# Mutating an antibody Fv against a bacterial STAS/SEC14 domain-containing protein

Target sequence: MIDLIDIGIDDALAFRVEGSITKDEMTTVLNHAREKIEAHDTIVLFEQIDSFGSVEMGALVEEFKYLFEVGISNIRKAAVLTDKKWVTKVVALEDKVFKSIEMKCFPISEREAAIAFLREA

Starting Fv, numbered sequentially along each chain: VH: QVQLQQSGPRLVRPSQTLSLTCAISGDSIKTSAAWWSWIRQSPSRGLEWLGRTFYLYGWINEYAVSVKSRITVNPDTSRNQFTLQLNSVTPEDTALYYCARSLGIGNPGALAYWGQGTLVTVSS VL: QSALTQPASVSGSPGQSITISCTGTSSNIGYSKEVTWYQQHPDKAPKVLLYYVNKRPSGVSSRFSGSKSGNTASLTISGLQAEDQADYHCSSTDRDDDVVFGGGTKLTVL

The predicted pose of the binder on its target:
Amino acid sequence: MIDLIDIGIDDALAFRVEGSITKDEMTTVLNHAREKIEAHDTIVLFEQIDSFGSVEMGALVEEFKYLFEVGISNIRKAAVLTDKKWVTKVVALEDKVFKSIEMKCFPISEREAAIAFLREA
Amino acid sequence: QVQLQQSGPRLVRPSQTLSLTCAISGDSIKTSAAWWSWIRQSPSRGLEWLGRTFYLYGWINEYAVSVKSRITVNPDTSRNQFTLQLNSVTPEDTALYYCARSLGIGNPGALAYWGQGTLVTVSS
Amino acid sequence: QSALTQPASVSGSPGQSITISCTGTSSNIGYSKEVTWYQQHPDKAPKVLLYYVNKRPSGVSSRFSGSKSGNTASLTISGLQAEDQADYHCSSTDRDDDVVFGGGTKLTVL
Repeated sequence: MIDLIDIGIDDALAFRVEGSITKDEMTTVLNHAREKIEAHDTIVLFEQIDSFGSVEMGALVEEFKYLFEVGISNIRKAAVLTDKKWVTKVVALEDKVFKSIEMKCFPISEREAAIAFLREA
Repeated sequence: QVQLQQSGPRLVRPSQTLSLTCAISGDSIKTSAAWWSWIRQSPSRGLEWLGRTFYLYGWINEYAVSVKSRITVNPDTSRNQFTLQLNSVTPEDTALYYCARSLGIGNPGALAYWGQGTLVTVSS
Repeated sequence: QSALTQPASVSGSPGQSITISCTGTSSNIGYSKEVTWYQQHPDKAPKVLLYYVNKRPSGVSSRFSGSKSGNTASLTISGLQAEDQADYHCSSTDRDDDVVFGGGTKLTVL
């Protein structure tokens, strides 16, 4: 499941992931990302990751990774909220690969700190 | 379809390095979006997870606290396999060793595909 | 010494329901949604029955169900059959992302 959420930032794409993500859910998120980029030129990401699902999820993660590489110049900051240590390690690698994006991980309980990070210039 | 084939020596002397290989067919170690683990089983200790590897933007390794100082798990994309190296073994390391693949990226502890097992004896 | 506690053995008759418990701490079972149950027949590798507490992979019978309350996970096998005679293991991810196992439960079908 992937749900769009509102964090009170106009140029933000914010979503929550729990369990498996369907192809339709991923398509919806990517379409919303395109709309935000068209409206604001650059955006920030707020990604809350409660859990990941099955093998189908792995294929969707690969597709999402590819789309980020194509659109990387349109993203300036990303906040990843998770209590899973392995996700934190993935984000550390992403930060090294995608040098134009300032990325930071937060515990799920620190939503307001993540929002503050995204609002900083 | 996914098959894991194990190989390696069955007898290792104390203080030496235990080395096992897991060859993968029907799947790709780099592109599958799955975790690749080593587990062992003994009558006295039951099942023990030892460590795992995963590729996303780079290789991520995770090792059980109990063996962290002695273990290395090495992926090899060119041969589509991964290895276990466990240094400074003692008779307590005698066990049936398995390699395994997780169900998916989000469930690294749900081990859906297993190798045939390799009984390794650590003895003088 | 296993991080998770299971009964050493349970038994039941064909057609009965049985439950196997798996008790941990607030750092593993009480913390994580990643609770997995395995069935292991003699001389075979373990086979996943349930993951994420109660989800069944394709091909696993609906007779296997799972639950979790506090620090205890439970596997329930309904309509017990002779082929259910096996060892059953639980596992959980802990706060350090380690996978920890129970000691195993031998199920005998009488």

Every structure and binding outcome here is a prediction drawn from a modeled interface, not a measurement.

## Step 1: heavy L56->Y, light K55->N, light D97->V

Q: Is predicted binding lost with heavy L56->Y, light K55->N and light D97->V?

A: No, it's gained. In CDR-H2, heavy Y56 keeps leucine's contact with target V90 and adds packing and a hydrogen bond to target E94. Heavy Y57 leaves those residues for target V97. Light N55 grazes target G53, where lysine has no steady partner, while light V97 gives up aspartate's hydrogen bonds to the backbone of target K85 and W86. No mutation can be credited alone, and all three pass into the parent, the best design so far.

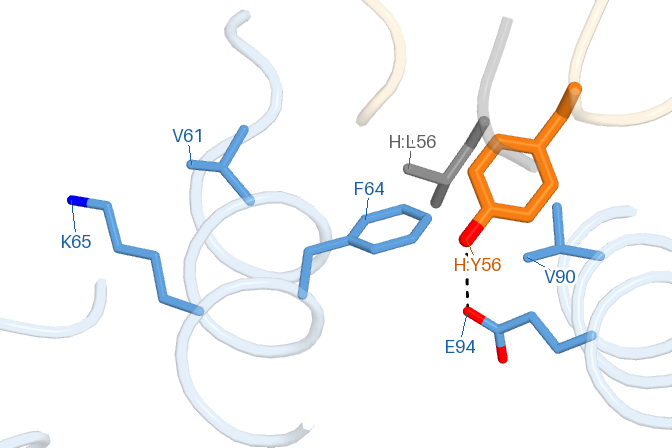
Heavy L56->Y near target V90 and E94, with the old side chain gray, the new one orange and target residues blue. Only one of the repeated predictions is pictured each time, with dashes for its possible hydrogen bonds; the text counts only contacts that most of the models share.

## Step 2: light Y31->H

Q: Is the light Y31->H variant a predicted improvement over the parent?

A: No, it's a large step backward. In the parent, light Y31 of CDR-L1 rests against target D83 and hydrogen-bonds to it. The shorter histidine may not reach as well, but the variant has no reliable pose to confirm this. The parent stays.

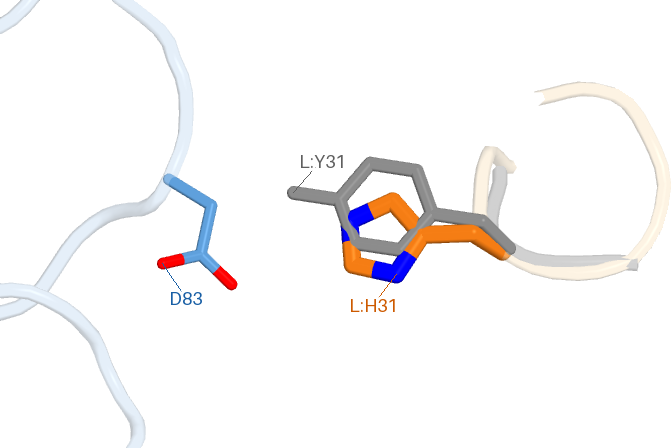
Light Y31->H beside target D83, overlaid on the parent's pose.

## Step 3: heavy Y57->G

Q: Does heavy Y57->G make this Fv a better predicted binder?

A: No, a worse one. The parent's CDR-H2 tyrosine lies against target F64 and V97, whereas the variant's placement is uncertain. Glycine has no side chain to cover that hydrophobic patch and may also loosen the loop. Tyrosine is kept.

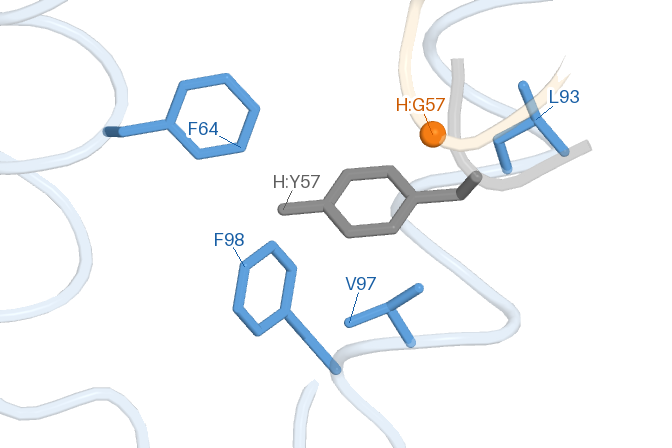
Heavy Y57->G with target F64, L93, V97 and F98.

## Step 4: heavy F54->L, heavy G106->F

Q: Weaker or stronger: the Fv with heavy F54->L and G106->F?

A: Stronger, by prediction. In CDR-H3, heavy G106 only brushes target F52, S54 and W86, while phenylalanine packs against target F52 and V55. Light Y51 also gains contact with target S54, and light Y52 a hydrogen bond to the backbone of target G19. Heavy position 54 in CDR-H2 has no steady contact either way. Burying the new ring plausibly helps, though its effect is not isolated. Both mutations carry forward.

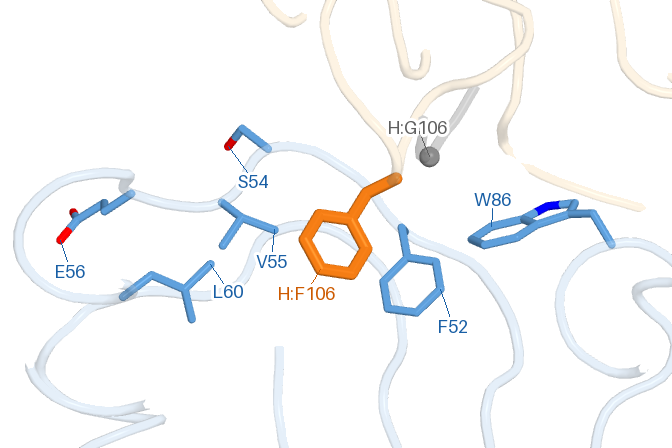
Heavy G106->F among target F52, S54, V55 and W86.

## Step 5: light E34->D

Q: Should I expect light E34->D to leave binding intact, or change it?

A: Expect a change, much for the worse. Light E34 in CDR-L1 forms a salt bridge with target K84. Aspartate keeps the charge but is one methylene shorter, so reach may be the problem, although the variant cannot be placed with confidence. Glutamate stays.

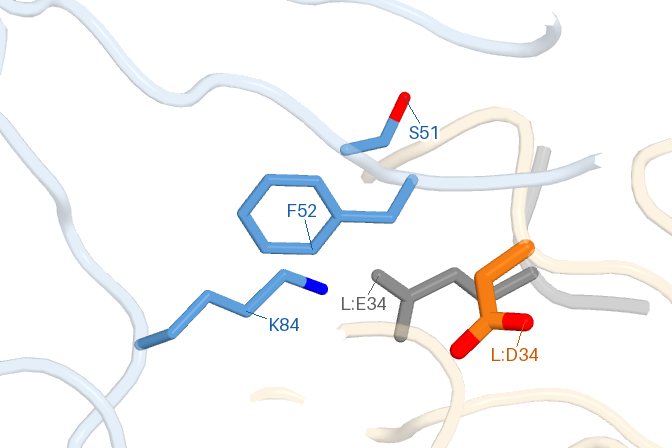
Light E34->D with target S51, F52 and K84.

## Step 6: heavy I60->Y

Q: Is predicted binding lost with heavy I60->Y?

A: Yes, it declines sharply. Heavy I60 in CDR-H2 sits against target K89, V90 and L93, along a helix. The variant's contacts are unresolved, but a long ring with a polar tip may fit poorly where a compact, branched side chain nestles. The mutation is dropped.

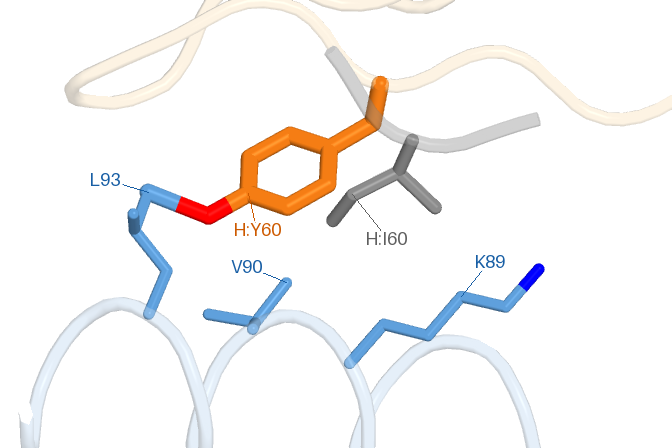
Heavy I60->Y with target K89, V90 and L93.

## Step 7: heavy Y56->L, light E34->D

Q: Is the variant with heavy Y56->L and light E34->D a predicted improvement?

A: No, it's a major setback. The parent's hydrogen bond from heavy Y56 to target E94 is impossible for leucine, and the partner of target K84 is shortened again. No trustworthy pose emerges. Because light E34->D is very damaging alone, the cost of the reversion cannot be judged. Neither mutation is kept.

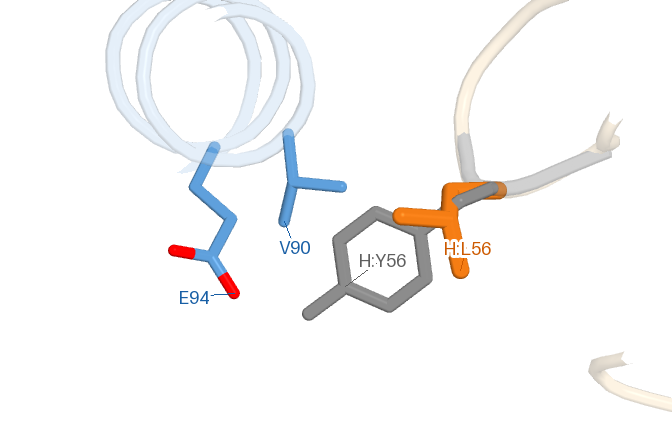
Heavy Y56->L near target V90 and E94, overlaid on the parent's pose.

## Step 8: heavy I105->F

Q: Does heavy I105->F make this Fv a better predicted binder?

A: Yes, by a wide margin. In the parent, this CDR-H3 isoleucine only skims target W86, while phenylalanine packs against both W86 and V90. The larger, flat ring probably fills space over this hydrophobic helix face. The gain belongs to this mutation alone, and it joins the parent.

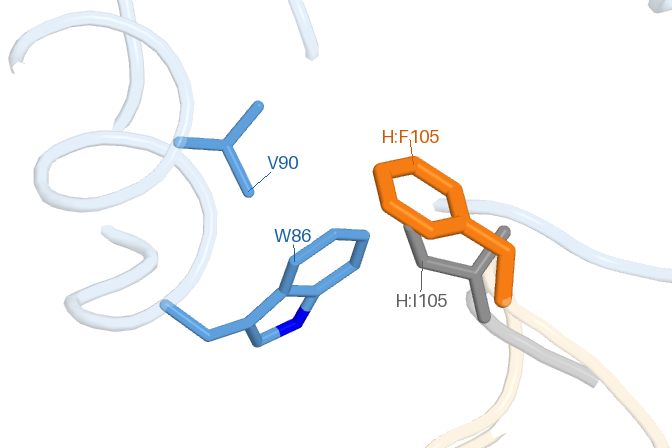
Heavy I105->F with target W86 and V90.

## Step 9: heavy L54->N, heavy F105->Y, heavy F106->D

Q: Weaker or stronger: the Fv with heavy L54->N, F105->Y and F106->D?

A: Far weaker, by prediction. In the parent, heavy L54 grazes target V90, heavy F105 covers target W86 and V90, and heavy F106 covers target F52 and V55. Each mutation adds polarity or charge beside hydrophobic surface, which is probably costly to bury. The variant's pose is uncertain and the blame cannot be divided. The parent stands.

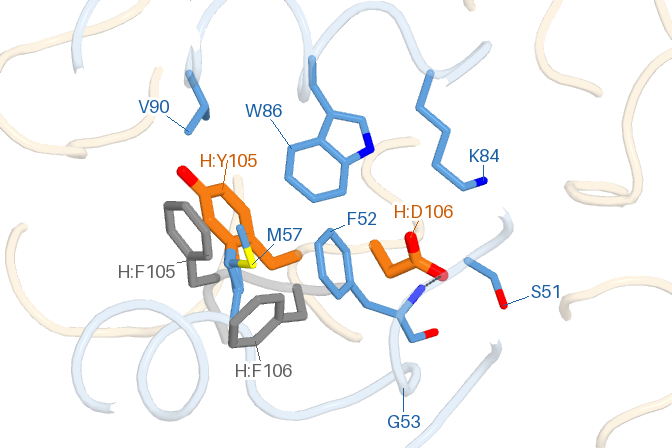
Heavy F105->Y and F106->D with target F52, W86 and V90.

## Step 10: heavy G104->T

Q: Should I expect heavy G104->T to leave binding intact, or change it?

A: Expect a change for the better. Neither residue at this CDR-H3 position touches the target steadily, so contacts do not explain the gain. Threonine is less flexible than glycine and might steady the loop carrying heavy F105 and F106. It carries forward.

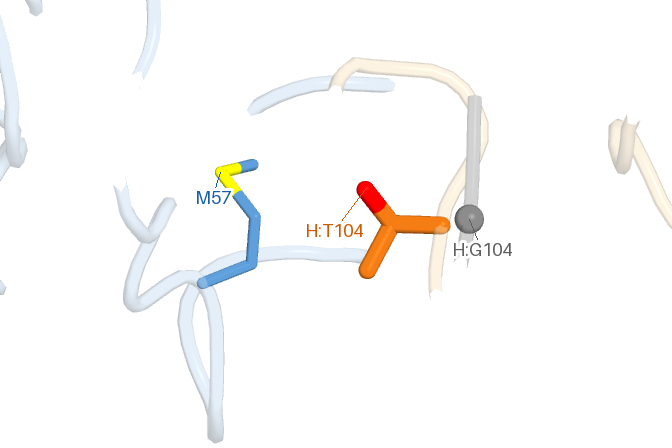
Heavy G104->T with target M57.

## Step 11: heavy W35->M, heavy F106->M, light Y31->R

Q: Is predicted binding lost with heavy W35->M, heavy F106->M and light Y31->R?

A: Yes, it declines steeply. In the parent, heavy W35 of CDR-H1 leans on target W86, heavy F106 meets target F52 and V55, and light Y31 now only grazes target D83. Flexible chains may replace these rings poorly, but the variant lacks a dependable pose and no single cause is isolated. All three mutations are discarded.

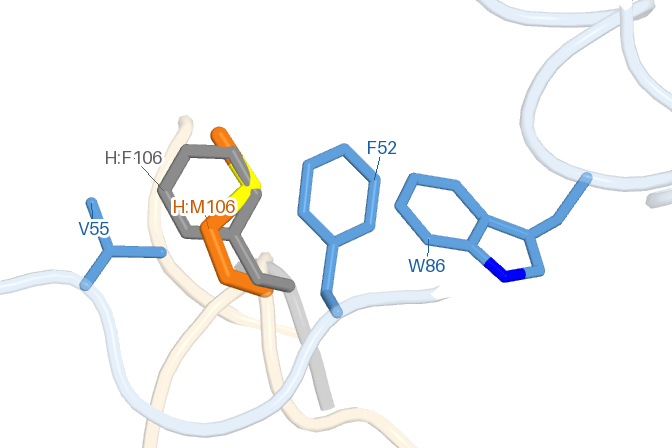
Heavy F106->M near target F52, V55 and W86, overlaid on the parent's pose.

## Step 12: heavy N107->W, light Y52->T, light N55->T

Q: Is the variant with heavy N107->W, light Y52->T and light N55->T a predicted improvement?

A: No, it's a long step backward. The parent's heavy N107, in CDR-H3, hydrogen-bonds to the backbone of target F52 and G53. In CDR-L2, light Y52 lies across target G19, S51, F52 and G53 and hydrogen-bonds to S51, while light N55 hydrogen-bonds to target S20. Tryptophan may crowd these loops and the threonines may fall short, though the variant's placement is too doubtful to tell. The parent is unchanged.

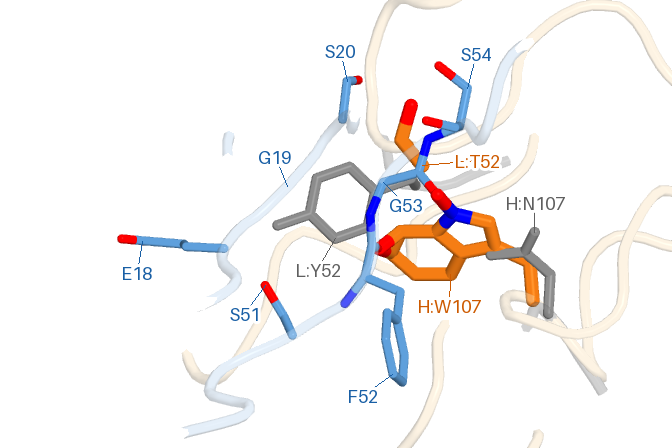
Light Y52->T and heavy N107->W with target G19, S20, S51, F52 and G53.

## Step 13: heavy I60->Q

Q: Does heavy I60->Q make this Fv a better predicted binder?

A: No, a much worse one. Glutamine brings a polar amide to where isoleucine meets target K89, V90 and L93, and no convincing pose results. Together with the tyrosine result, this suggests a preference for a compact, nonpolar side chain. Isoleucine stays.

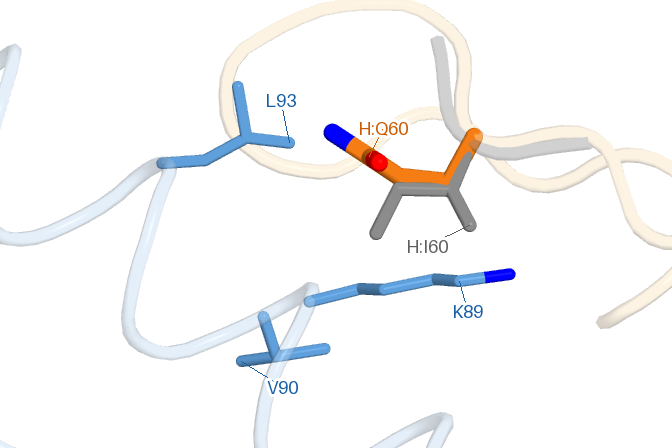
Heavy I60->Q near target K89, V90 and L93, overlaid on the parent's pose.

## Step 14: heavy F106->L, light Y52->L

Q: Weaker or stronger: the Fv with heavy F106->L and light Y52->L?

A: Much weaker, as modeled. Heavy L106 keeps target F52 but loses V55. Light L52 keeps target F52 and G53 but loses G19 and S51, including the hydrogen bond. Heavy N107 also loses its bond to the backbone of target F52. Leucine is hydrophobic but seems to lack a ring's reach, at one position or both. Neither mutation is retained.

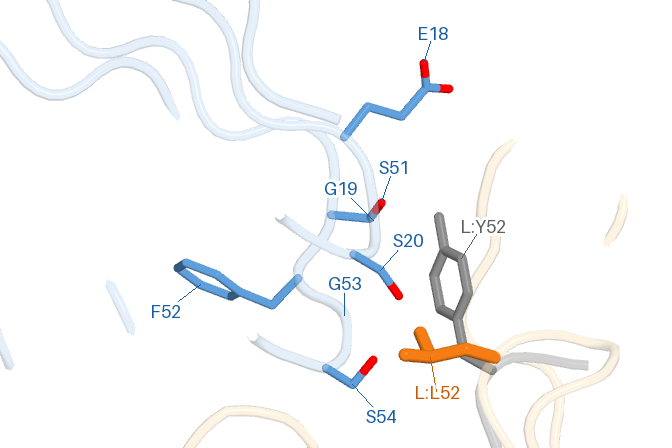
Light Y52->L with target G19, S51, F52 and G53.

## Step 15: light Y52->F

Q: Should I expect light Y52->F to leave binding intact, or change it?

A: Expect it to stay about intact. Phenylalanine covers target G19, S51, F52 and G53 as tyrosine does, without the hydrogen bond to S51. The ring therefore appears to matter more than the hydroxyl. With no clear gain, the parent keeps tyrosine.

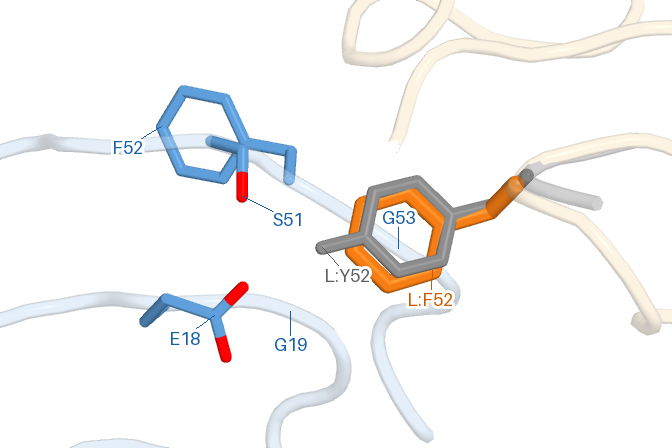
Light Y52->F with target E18, G19, S51, F52 and G53.

## What this target wants from a binder

The best design comes from step 10 and is predicted to bind far better than the start, with a confidently modeled interface. It carries heavy F54->L, L56->Y, G104->T, I105->F and G106->F, plus light K55->N and D97->V.

Final sequence: VH: QVQLQQSGPRLVRPSQTLSLTCAISGDSIKTSAAWWSWIRQSPSRGLEWLGRTLYYYGWINEYAVSVKSRITVNPDTSRNQFTLQLNSVTPEDTALYYCARSLTFFNPGALAYWGQGTLVTVSS VL: QSALTQPASVSGSPGQSITISCTGTSSNIGYSKEVTWYQQHPDKAPKVLLYYVNNRPSGVSSRFSGSKSGNTASLTISGLQAEDQADYHCSSTDRDVDVVFGGGTKLTVL

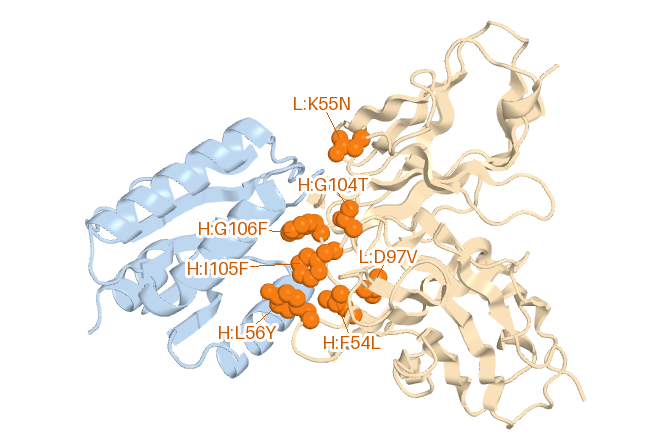
The whole final complex, with the target pale blue, the Fv pale orange and side chains that differ from the start as orange spheres.

On the target's helical face, the predictions favor hydrophobic cover: aromatic heavy F105 over target W86 and V90, compact heavy I60 against target K89, V90 and L93, and heavy Y57 on target V97 and F98. Heavy W35 and P108 also meet target W86. On the loops around target F52, they favor rings at heavy 106 and light 52, although heavy 106 is only ever mutated in combination. Threonine is preferred to glycine at heavy 104, despite making no steady contact.

Among polar contacts, the predictions favor full-length glutamate at light 34, facing target K84. The model also pairs light K33 with target E18 and heavy E62 with target K89, and shows hydrogen bonds from heavy Y56, heavy N107 and light N55, though none of these is tested alone.

The predictions argue against shortening light E34, replacing heavy I60 with something bulky or polar, stripping heavy Y57 to glycine, or putting histidine at light 31. Less directly, they also discourage trading the interface rings for smaller, flexible or charged side chains.